The nanobody described here covers a patch of loops and β-strands on the flagellar brake protein YcgR from Thauera aminoaromatica. One loop offers a glutamate followed by a run of hydrophobic residues, nearby strands add leucines and arginines, and the target's N-terminal tail lies alongside. All structures and binding outcomes below come from computation, and none has been measured.

Target sequence: MAELSTPSPASPAPLDGGRGDELEKFTLRGARQILQLLQDLITHRGLITAHTGGGHSFMTAVLKVDEERGRVVLDPSPDPQANRRALAAPRLTCVTQLDGIRIQFPLVGLGEGQDKGRPALFAPLPAEMLRLQRREFYRLQVPLAHELSCLLKAEDLARKPVEVSARVIDIGAGGVAVVVPTGAAEFVIGGTLPACRLALPDGEPIELDLEVRNLNRQTQRNGTEQLRVGLRFAALPRAADTRIQRYIFKTERALNAKARGGL

Starting nanobody: DVQLVESGGGLVQAGGSLRLSCAASGFTFSSYAMYWGRQAPGKGREWVSGISSGGGSTAYADSVKGRFTISRDNAKNTLYLQMNNLKPEDTALYYCAKQDWESGEFPYWGQGTQVTVSS

Co-folded model of the target and the binder:
Amino acid sequence: MAELSTPSPASPAPLDGGRGDELEKFTLRGARQILQLLQDLITHRGLITAHTGGGHSFMTAVLKVDEERGRVVLDPSPDPQANRRALAAPRLTCVTQLDGIRIQFPLVGLGEGQDKGRPALFAPLPAEMLRLQRREFYRLQVPLAHELSCLLKAEDLARKPVEVSARVIDIGAGGVAVVVPTGAAEFVIGGTLPACRLALPDGEPIELDLEVRNLNRQTQRNGTEQLRVGLRFAALPRAADTRIQRYIFKTERALNAKARGGL
Amino acid sequence: DVQLVESGGGLVQAGGSLRLSCAASGFTFSSYAMYWGRQAPGKGREWVSGISSGGGSTAYADSVKGRFTISRDNAKNTLYLQMNNLKPEDTALYYCAKQDWESGEFPYWGQGTQVTVSS
């Protein structure tokens, strides 16, 4: 007798090779690092959104860390129903910010109790915490006037090599997103595109290897369909990284000057 | 209403072959890259293979490269996985998957078909 297993709607990121690989380098698993980060949240009185699943959440805060018992102490909700949902949930996904840096961590085994005579929620210390610096995930929206392009070395329907000149729509430290006409080439998440060429304004194109991380179909205002391809830099030479960061910095400054009323 | 229905699993001896099918409905199949994943008992989910929307590009996990072949028939809205030279380590629930374009996550999974490889 076999029971059918239904995957969770929040399927694990490691299967698709999507954002899981990029987030791993921001994941803290050392006990000392976790304790320090929780203490920083306490010191800054950081408000935390705790997600209980099913679209429900409540606001909380870390009141203290009980190192002797290996527990974190949370502020209960004034809404009793939110507390009941939290206690029934198999995990709490806690999300907050510290100095503009996104912090995320799971809590499992949540229980009720008292802390110095006041109601409180308790959980074991999280085994991991995500500390996501926005600067490393920042994606500059490339101004259309820059006409930034990337020459992709891909395959067609017959599995023959093709070269596609793709417009770059955003760029960050870890990759680019490009657009191509629907049908210009065949892409699959996990596929690699060796020896592509990224054209920046300040010199010769950069030769780099790209990995497809996501795919999206988009309809332009004029009705044409295009494919948005999210690409990760598989290996980025230091000189190329410097050029990319310089481009982002200069463009960002120019865009900010325009937003402030225009030089 | 995205639906993905896998079939073709079963019990096979090591060194044998199976061909899995995934019948898709509720979306424009030919517009999406499609994927196979698997989950062995007591283990996390593992990406196995992917194929582009038109079939022109494929990708495989290192553990199956050279033994498994992904293919698709867009006229029949069907995804396939040919599995050759099967090993006991290939024993798992196999499922096909469709990506959510906006999130990059795979919220659309079939119920799966069991593959059991005996030594």
């Amino acid at each position: 007798m076999a029971e059918l297993s239904t995957p969770s709607p929040a399927s694990p990121a490691p299967l698709d090779g999507g954002r899981g690989d990029e987030l791993e380098k921001f994941t803290l698993r050392g006990a000392r690092q976790i304790l320090q980060l929780l203490q920083d949240l306490i010191t800054h009185r950081g408000l935390i959104t705790a997600h209980t699943g099913g679209g429900h959440s409540f606001m909380t805060a870390v009141l203290k860390v009980d190192e002797e018992r290996g527990r974190v102490v949370l502020d209960p909700s004034p809404d009793p129903q939110a507390n009941r949902r939290a206690l029934a949930a198999p995990r709490l996904t806690c999300v907050t910010q510290l100095d503009g840096i996104r912090i995320q961590f799971p809590l499992v085994g949540l229980g009720e109790g008292q802390d110095k005579g006041r109601p409180a929620l308790f959980a074991p210390l999280p085994a991991e915490m995500l500390r996501l610096q926005r600067r490393e995930f920042y994606r500059l929206q490339v101004p259309l006037a820059h006409e930034l392009s990337c020459l992709l070395k891909a395959e067609d329907l017959a599995r023959k090599p093709v070269e596609v000149s793709a417009r770059v729509i955003d760029i960050g430290a870890g990759g680019v997103a490009v657009v191509v006409p629907t049908g210009a080439a065949e892409f699959v998440i996990g596929g690699t595109l060796p020896a592509c060429r990224l054209a920046l304004p300040d010199g010769e194109p950069i030769e780099l290897d790209l990995e497809v991380r996501n795919l999206n179909r988009q309809t332009q205002r004029n009705g044409t369909e295009q494919l948005r391809v999210g690409l990760r830099f598989a290996a980025l030479p230091r000189a190329a990284d410097t050029r990319i960061q310089r481009y982002i910095f200069k463009t960002e400054r120019a865009l900010n000057a325009k937003a402030r009323g225009g030089l | 209403d995205v639906q993905l229905v896998e079939s073709g699993g079963g019990l096979v001896q090591a060194g044998g072959s199976l061909r899995l099918s995934c019948a898709a409905s509720g979306f424009t199949f030919s517009s999406y890259a499609m994927y196979w994943g698997r989950q062995a008992p007591g283990k996390g989910r593992e990406w196995v293979s992917g194929i582009s929307s038109g079939g022109g590009s494929t990708a495989y996990a290192d553990s199956v490269k050279g033994r498994f072949t992904i293919s698709r028939d867009n006229a029949k809205n069907t995804l396939y996985l040919q599995m050759n030279n099967l090993k006991p380590e290939d024993t798992a629930l196999y499922y096909c998957a469709k990506q959510d374009w906006e999130s990059g996550e795979f919220p659309y999974w079939g119920q799966g078909t069991q593959v059991t490889v005996s030594s």

Residues are numbered sequentially along each chain, without an antibody numbering scheme. At the start, the binder's Tyr35 in CDR1 rests on target Val188 and Ile189, its CDR2 gathers around target Glu186, and its Trp101 in CDR3 lies against target Leu215 and Leu227. Framework residues meet the tail. Each mutant is made from, and compared with, the best design so far, called the parent.

## Mutant 1: G55K and S57Y

The CDR2 replacements G55K and S57Y are predicted to leave binding about the same. Lys55 leans on target Leu157, whereas the glycine's backbone hydrogen-bonds to Arg159. Tyr57 trades the serine's contact with target Glu186 for Phe187 and Val188. The binder shifts, and its Ser52 loses a hydrogen bond to Glu186, so added hydrophobic contact may simply offset lost polar contact. The parent stays.

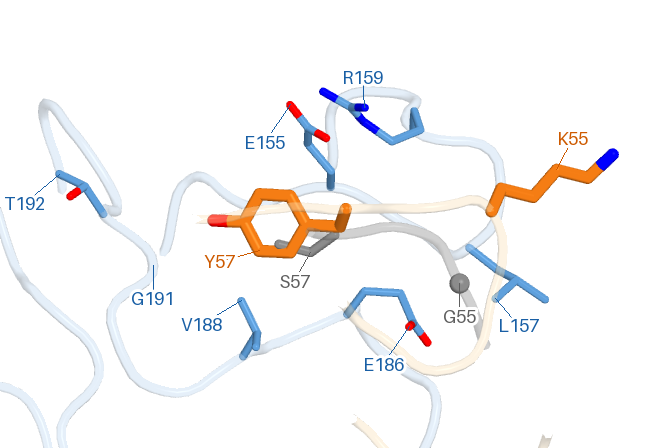
S57Y and G55K near target Leu157, Arg159, Glu186 and Val188, with old side chains in gray, new ones in orange and target residues in blue. Each close-up shows one of several predicted models, with close polar atoms joined by dashes; the discussion ignores those that don't recur across predictions.

## Mutant 2: D62S and S103V

Pairing D62S in the framework with S103V in CDR3 is computed to be highly favorable. The replaced residues explain little: position 62 has no lasting contact either way, and Val103 only grazes target Gln97, Arg102 and Asn216, where the serine has no steady partner.

Their surroundings say more. As the binder repositions, the backbone of its Glu102 hydrogen-bonds to target Asn216, its Gly104 pairs backbone to backbone with Leu215, and its Glu105 forms a salt bridge with Arg134. Seating CDR3 along the target strand plausibly accounts for the gain, though neither replacement can claim it alone. Both are carried forward.

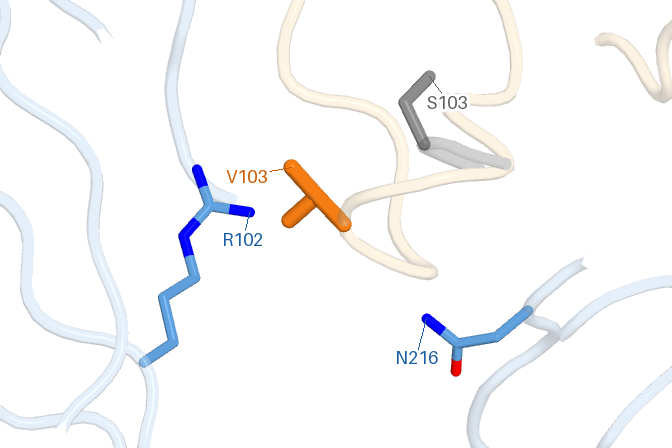
S103V beside target Arg102 and Asn216.

## Mutant 3: S31D, T58I and V103Y

With one replacement in each CDR, S31D, T58I and V103Y, this mutant is expected to be a stronger binder. Glancing contacts become firmer in an adjusted pose. Asp31 hydrogen-bonds through its backbone to target Arg217, Ile58 lies against Arg159, and Tyr103 reaches Leu15 and Leu132. An aromatic ring suits leucines, and isoleucine can cover the hydrocarbon stretch of an arginine, but the contributions cannot be separated here. This becomes the parent.

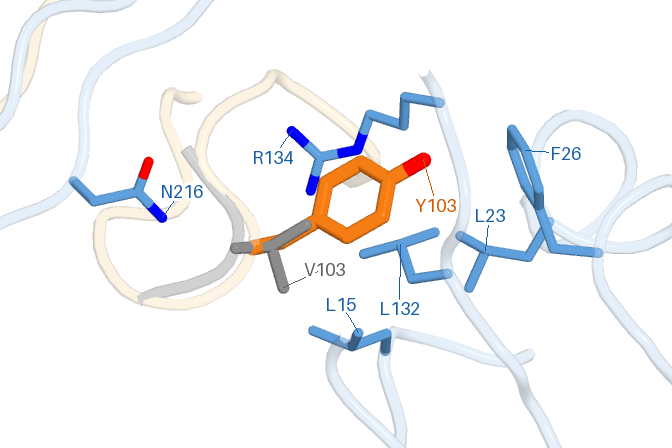
V103Y among target Leu15, Leu132, Arg134 and Asn216, with the old binder laid onto the new pose.

## Mutant 4: D31S

Restoring serine in CDR1 with D31S is computed to be roughly neutral. The backbone hydrogen bond to target Arg217 fades to a light touch, while the binder shifts and its first few residues pick up contacts with target Pro9, Ala10 and Gly54. The aspartate's charge therefore seems to add little, even near an arginine. The parent keeps Asp31.

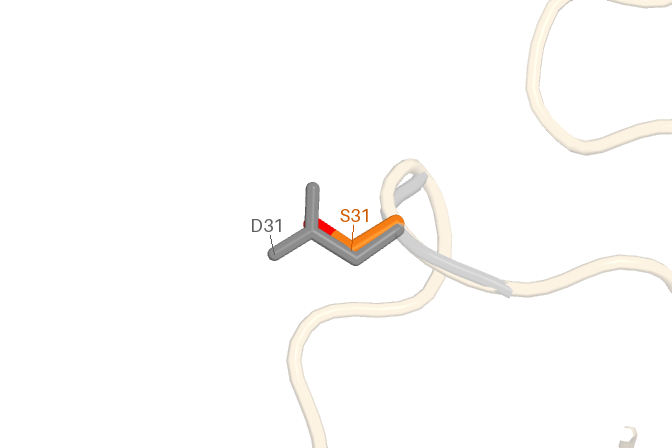
D31S with the old binder laid onto the new pose and no target residue close enough to draw.

## Mutant 5: D31S and I58T

Combining D31S with I58T is predicted to weaken binding, though with some doubt. This time Ser31 keeps the backbone bond to target Arg217. Thr58, however, only brushes Arg159 and Val188, and binder Ser57 loses its contact with target Phe187. Since D31S alone is about neutral, the likelier cause is the smaller, more polar threonine, which covers Arg159 less well than isoleucine. Neither replacement is kept.

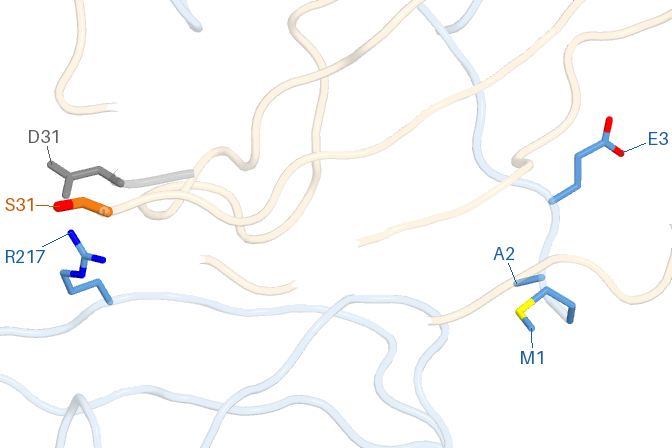
D31S with target Arg217, Met1, Ala2 and Glu3.

## Mutant 6: S57N and Y103D

The mutant carrying S57N and Y103D is expected to be a much weaker binder. Asn57 hydrogen-bonds to the backbone of target Glu186 instead of nestling against Glu186 and Phe187, and binder Gly55 and Gly56 lose their backbone bonds to that glutamate. Asp103 leaves target Leu15 and Leu132 for hydrogen bonds with His51 and Asn216, while binder Phe106 comes off Ile189.

The new polar contacts apparently cannot repay a disturbed CDR2 and lost hydrophobic contact. Either replacement could be responsible, and both are dropped.

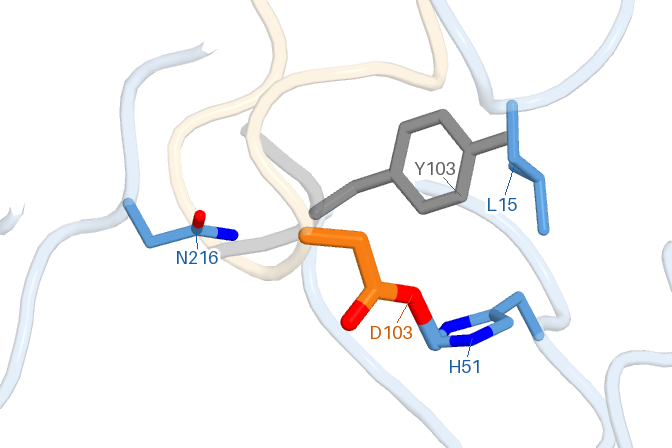
Y103D near target Leu15, His51 and Asn216, with the old binder laid onto the new pose.

## Mutant 7: D31S and P107S

Together, D31S and the CDR3 replacement P107S are predicted to strengthen binding. Ser31 holds the same backbone bond to target Arg217 as the aspartate. Ser107 skims target Ala13 and Leu15, where the proline makes no steady contact, and neighboring Phe106 settles onto target Gly18.

Because D31S alone changes little in this same parent, the gain points to P107S. Removing proline's rigid ring may let the loop fit the tail more easily. Both replacements enter the new parent.

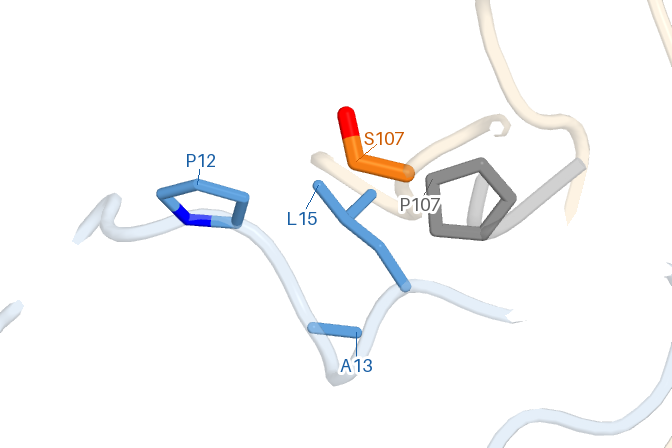
P107S beside target Pro12, Ala13 and Leu15.

## Mutant 8: I51L

The conservative CDR2 replacement I51L makes no clear difference to predicted binding. Isoleucine is at the fringe of target Val188, and leucine is similarly peripheral to Val188 and Arg159. Elsewhere, binder Asp1 gains bonds to target Gly54 and His56, while Gln99 loses its packing against target Leu215 and Glu105 its salt bridge to Arg134. These changes may cancel. Ile51 stays.

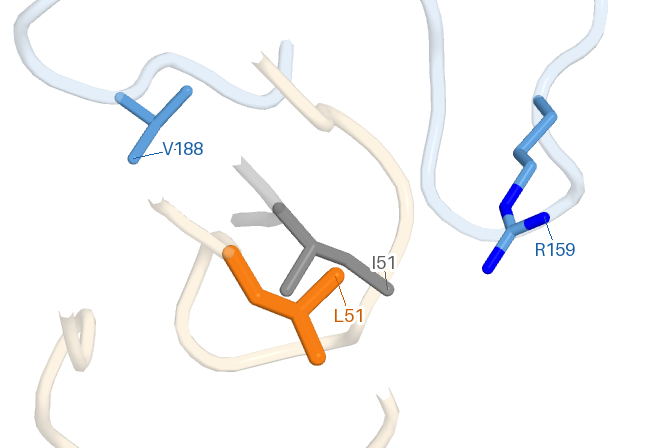
I51L next to target Arg159 and Val188.

## Mutant 9: W101Y and E105T

Two CDR3 replacements, W101Y and E105T, are computed to be neutral overall. Tyr101 does what tryptophan does, lying on target Leu215, Arg217 and Leu227 and pairing with the Arg217 backbone, so a smaller ring seems sufficient. Thr105 retains contact with target Leu15 but cannot form the salt bridge to Arg134. That bridge may be dispensable, or new CDR2 hydrogen bonds to Glu186 and Arg159 may compensate. The parent is unchanged.

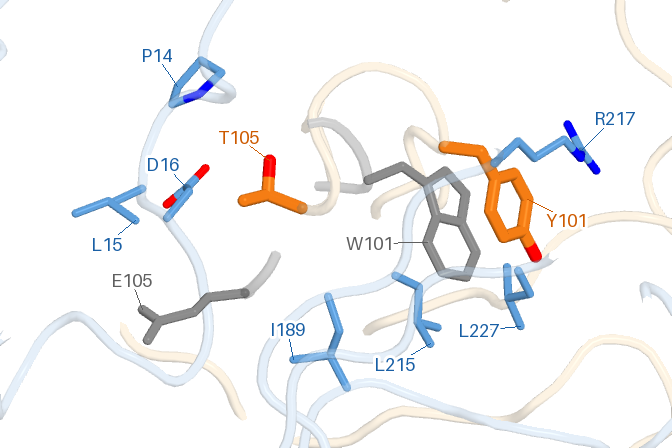
W101Y and E105T with target Leu15, Ile189, Leu215, Arg217 and Leu227.

## Mutant 10: I58E and W101Y

With I58E and W101Y, the nanobody is expected to bind about as well as the parent. Ile58 now has only marginal contact with target Arg159 and Val188, whereas Glu58 lies along Arg159 and forms a salt bridge. Tyr101 again preserves the tryptophan's contacts. Surface salt bridges often earn little because both charges must shed water, which may be the case here. Neither replacement is adopted.

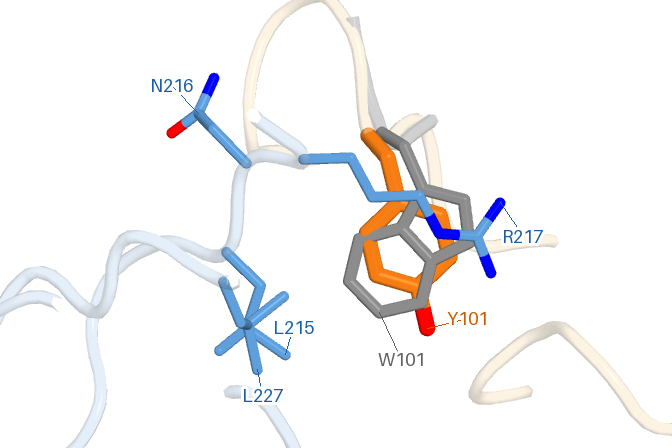
W101Y against target Leu215, Asn216, Arg217 and Leu227, with the old binder laid onto the new pose.

## Mutant 11: I58T, Y103S and S107D

The combination of I58T, Y103S and S107D is computed to be strongly unfavorable. In the parent, Tyr103 rests on target Arg102, while Ile58 and Ser107 touch the target only lightly. The mutant cannot be placed reliably, so there are no new contacts to explain the result. A charge at binder position 107, near nonpolar target Ala13 and Leu15, is one possible cost, but it is not tested alone. The parent stands.

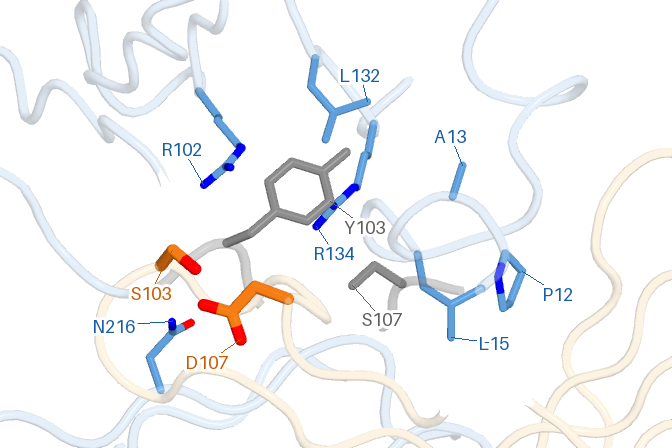
Y103S and S107D with target Ala13, Leu15, Arg102, Leu132 and Asn216.

## Mutant 12: I58E and E105T

Predicted binding holds level when I58E is paired with E105T. Glu58 again turns a faint contact into a salt bridge with target Arg159. Thr105 gives up the bridge to Arg134 and the packing against Leu15, leaving only loose contacts with target residues such as Pro14 and Ile189. In effect, one ion pair is exchanged for another, and the parent is retained.

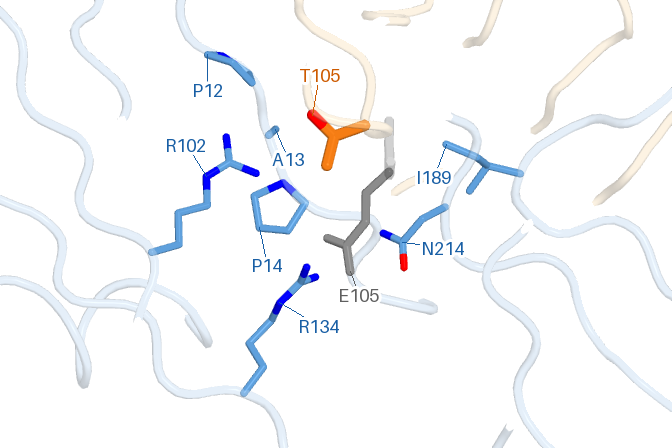
E105T near target Pro14, Arg102, Arg134, Ile189 and Asn214.

## Mutant 13: W101Y and Y103S

Making W101Y and Y103S together is predicted to strengthen binding slightly. Tyr101 keeps the contacts with target Leu215, Arg217 and Leu227 and adds Asn216. Ser103 surrenders the tyrosine's contact with target Arg102 and just reaches Asn216. Two smaller side chains may let CDR3 sit a little more snugly on the strand, although neither is isolated as the cause. Both are kept, and the result shows that serine at 103 is not harmful in every setting.

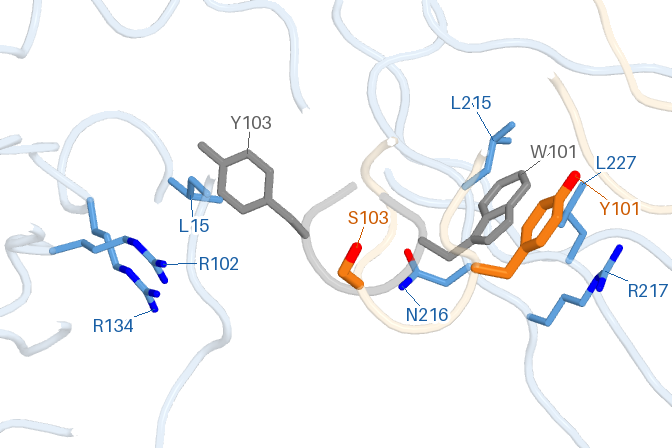
W101Y and Y103S with target Arg102, Leu215, Asn216, Arg217 and Leu227.

## Mutant 14: S31W, G56Q and S107N

The replacements S31W, G56Q and S107N are predicted to weaken binding sharply. In the parent, the backbones of Ser31 and Gly56 hydrogen-bond to target Arg217 and Glu186 respectively, and Ser107 has no stable partner. No trustworthy arrangement emerges for the mutant, so the cause remains open. Tryptophan may crowd CDR1, or glutamine may distort the glycine-rich CDR2 turn. None is carried forward.

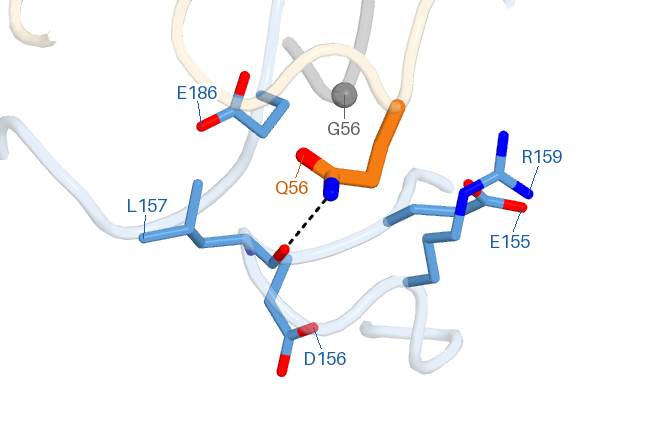
G56Q near target Glu155, Leu157, Arg159 and Glu186.

## What this surface asks of a binder

The best design is mutant 13, which is expected to be a far stronger binder than the starting nanobody. Its net changes are T58I, D62S, W101Y and P107S, with positions 31 and 103 back at serine.

Final nanobody: DVQLVESGGGLVQAGGSLRLSCAASGFTFSSYAMYWGRQAPGKGREWVSGISSGGGSIAYASSVKGRFTISRDNAKNTLYLQMNNLKPEDTALYYCAKQDYESGEFSYWGQGTQVTVSS

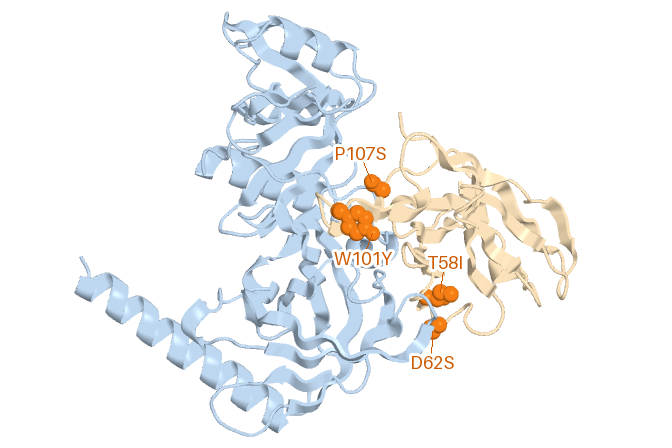
The whole final complex, with the target in pale blue, the binder in pale orange and side chains that differ from the start as orange spheres.

The predictions favor a binder that holds both a loop and a strand of the target. At the loop, binder Ser52 and the backbones of Gly54 to Gly56 hydrogen-bond to target Glu186, with small Ser57 alongside. Aromatic Tyr35 covers target Val188 and Ile189, and Phe106 spans Ile189 and the tail, which framework Arg45 and Trp47 also meet. At the strand, binder Ser31, Gln99, Tyr101, Glu102 and Gly104 hydrogen-bond along target Leu215 to Arg217, largely through backbone atoms.

Binder position 101 is well served by an aromatic ring, either tyrosine or tryptophan. Position 58 accepts isoleucine or glutamate beside target Arg159, with threonine probably poorer. Serine is preferred to proline at 107, and uncharged serine, valine and tyrosine all appear at 103 in improved designs. Ser62 arrives with a large predicted gain but shows no direct contact.

An extra salt bridge brings no clear computed benefit. The combinations to avoid are those that put aspartate at binder position 103 or 107, or bulk at 31 and 56, although each of these is tested only alongside other replacements.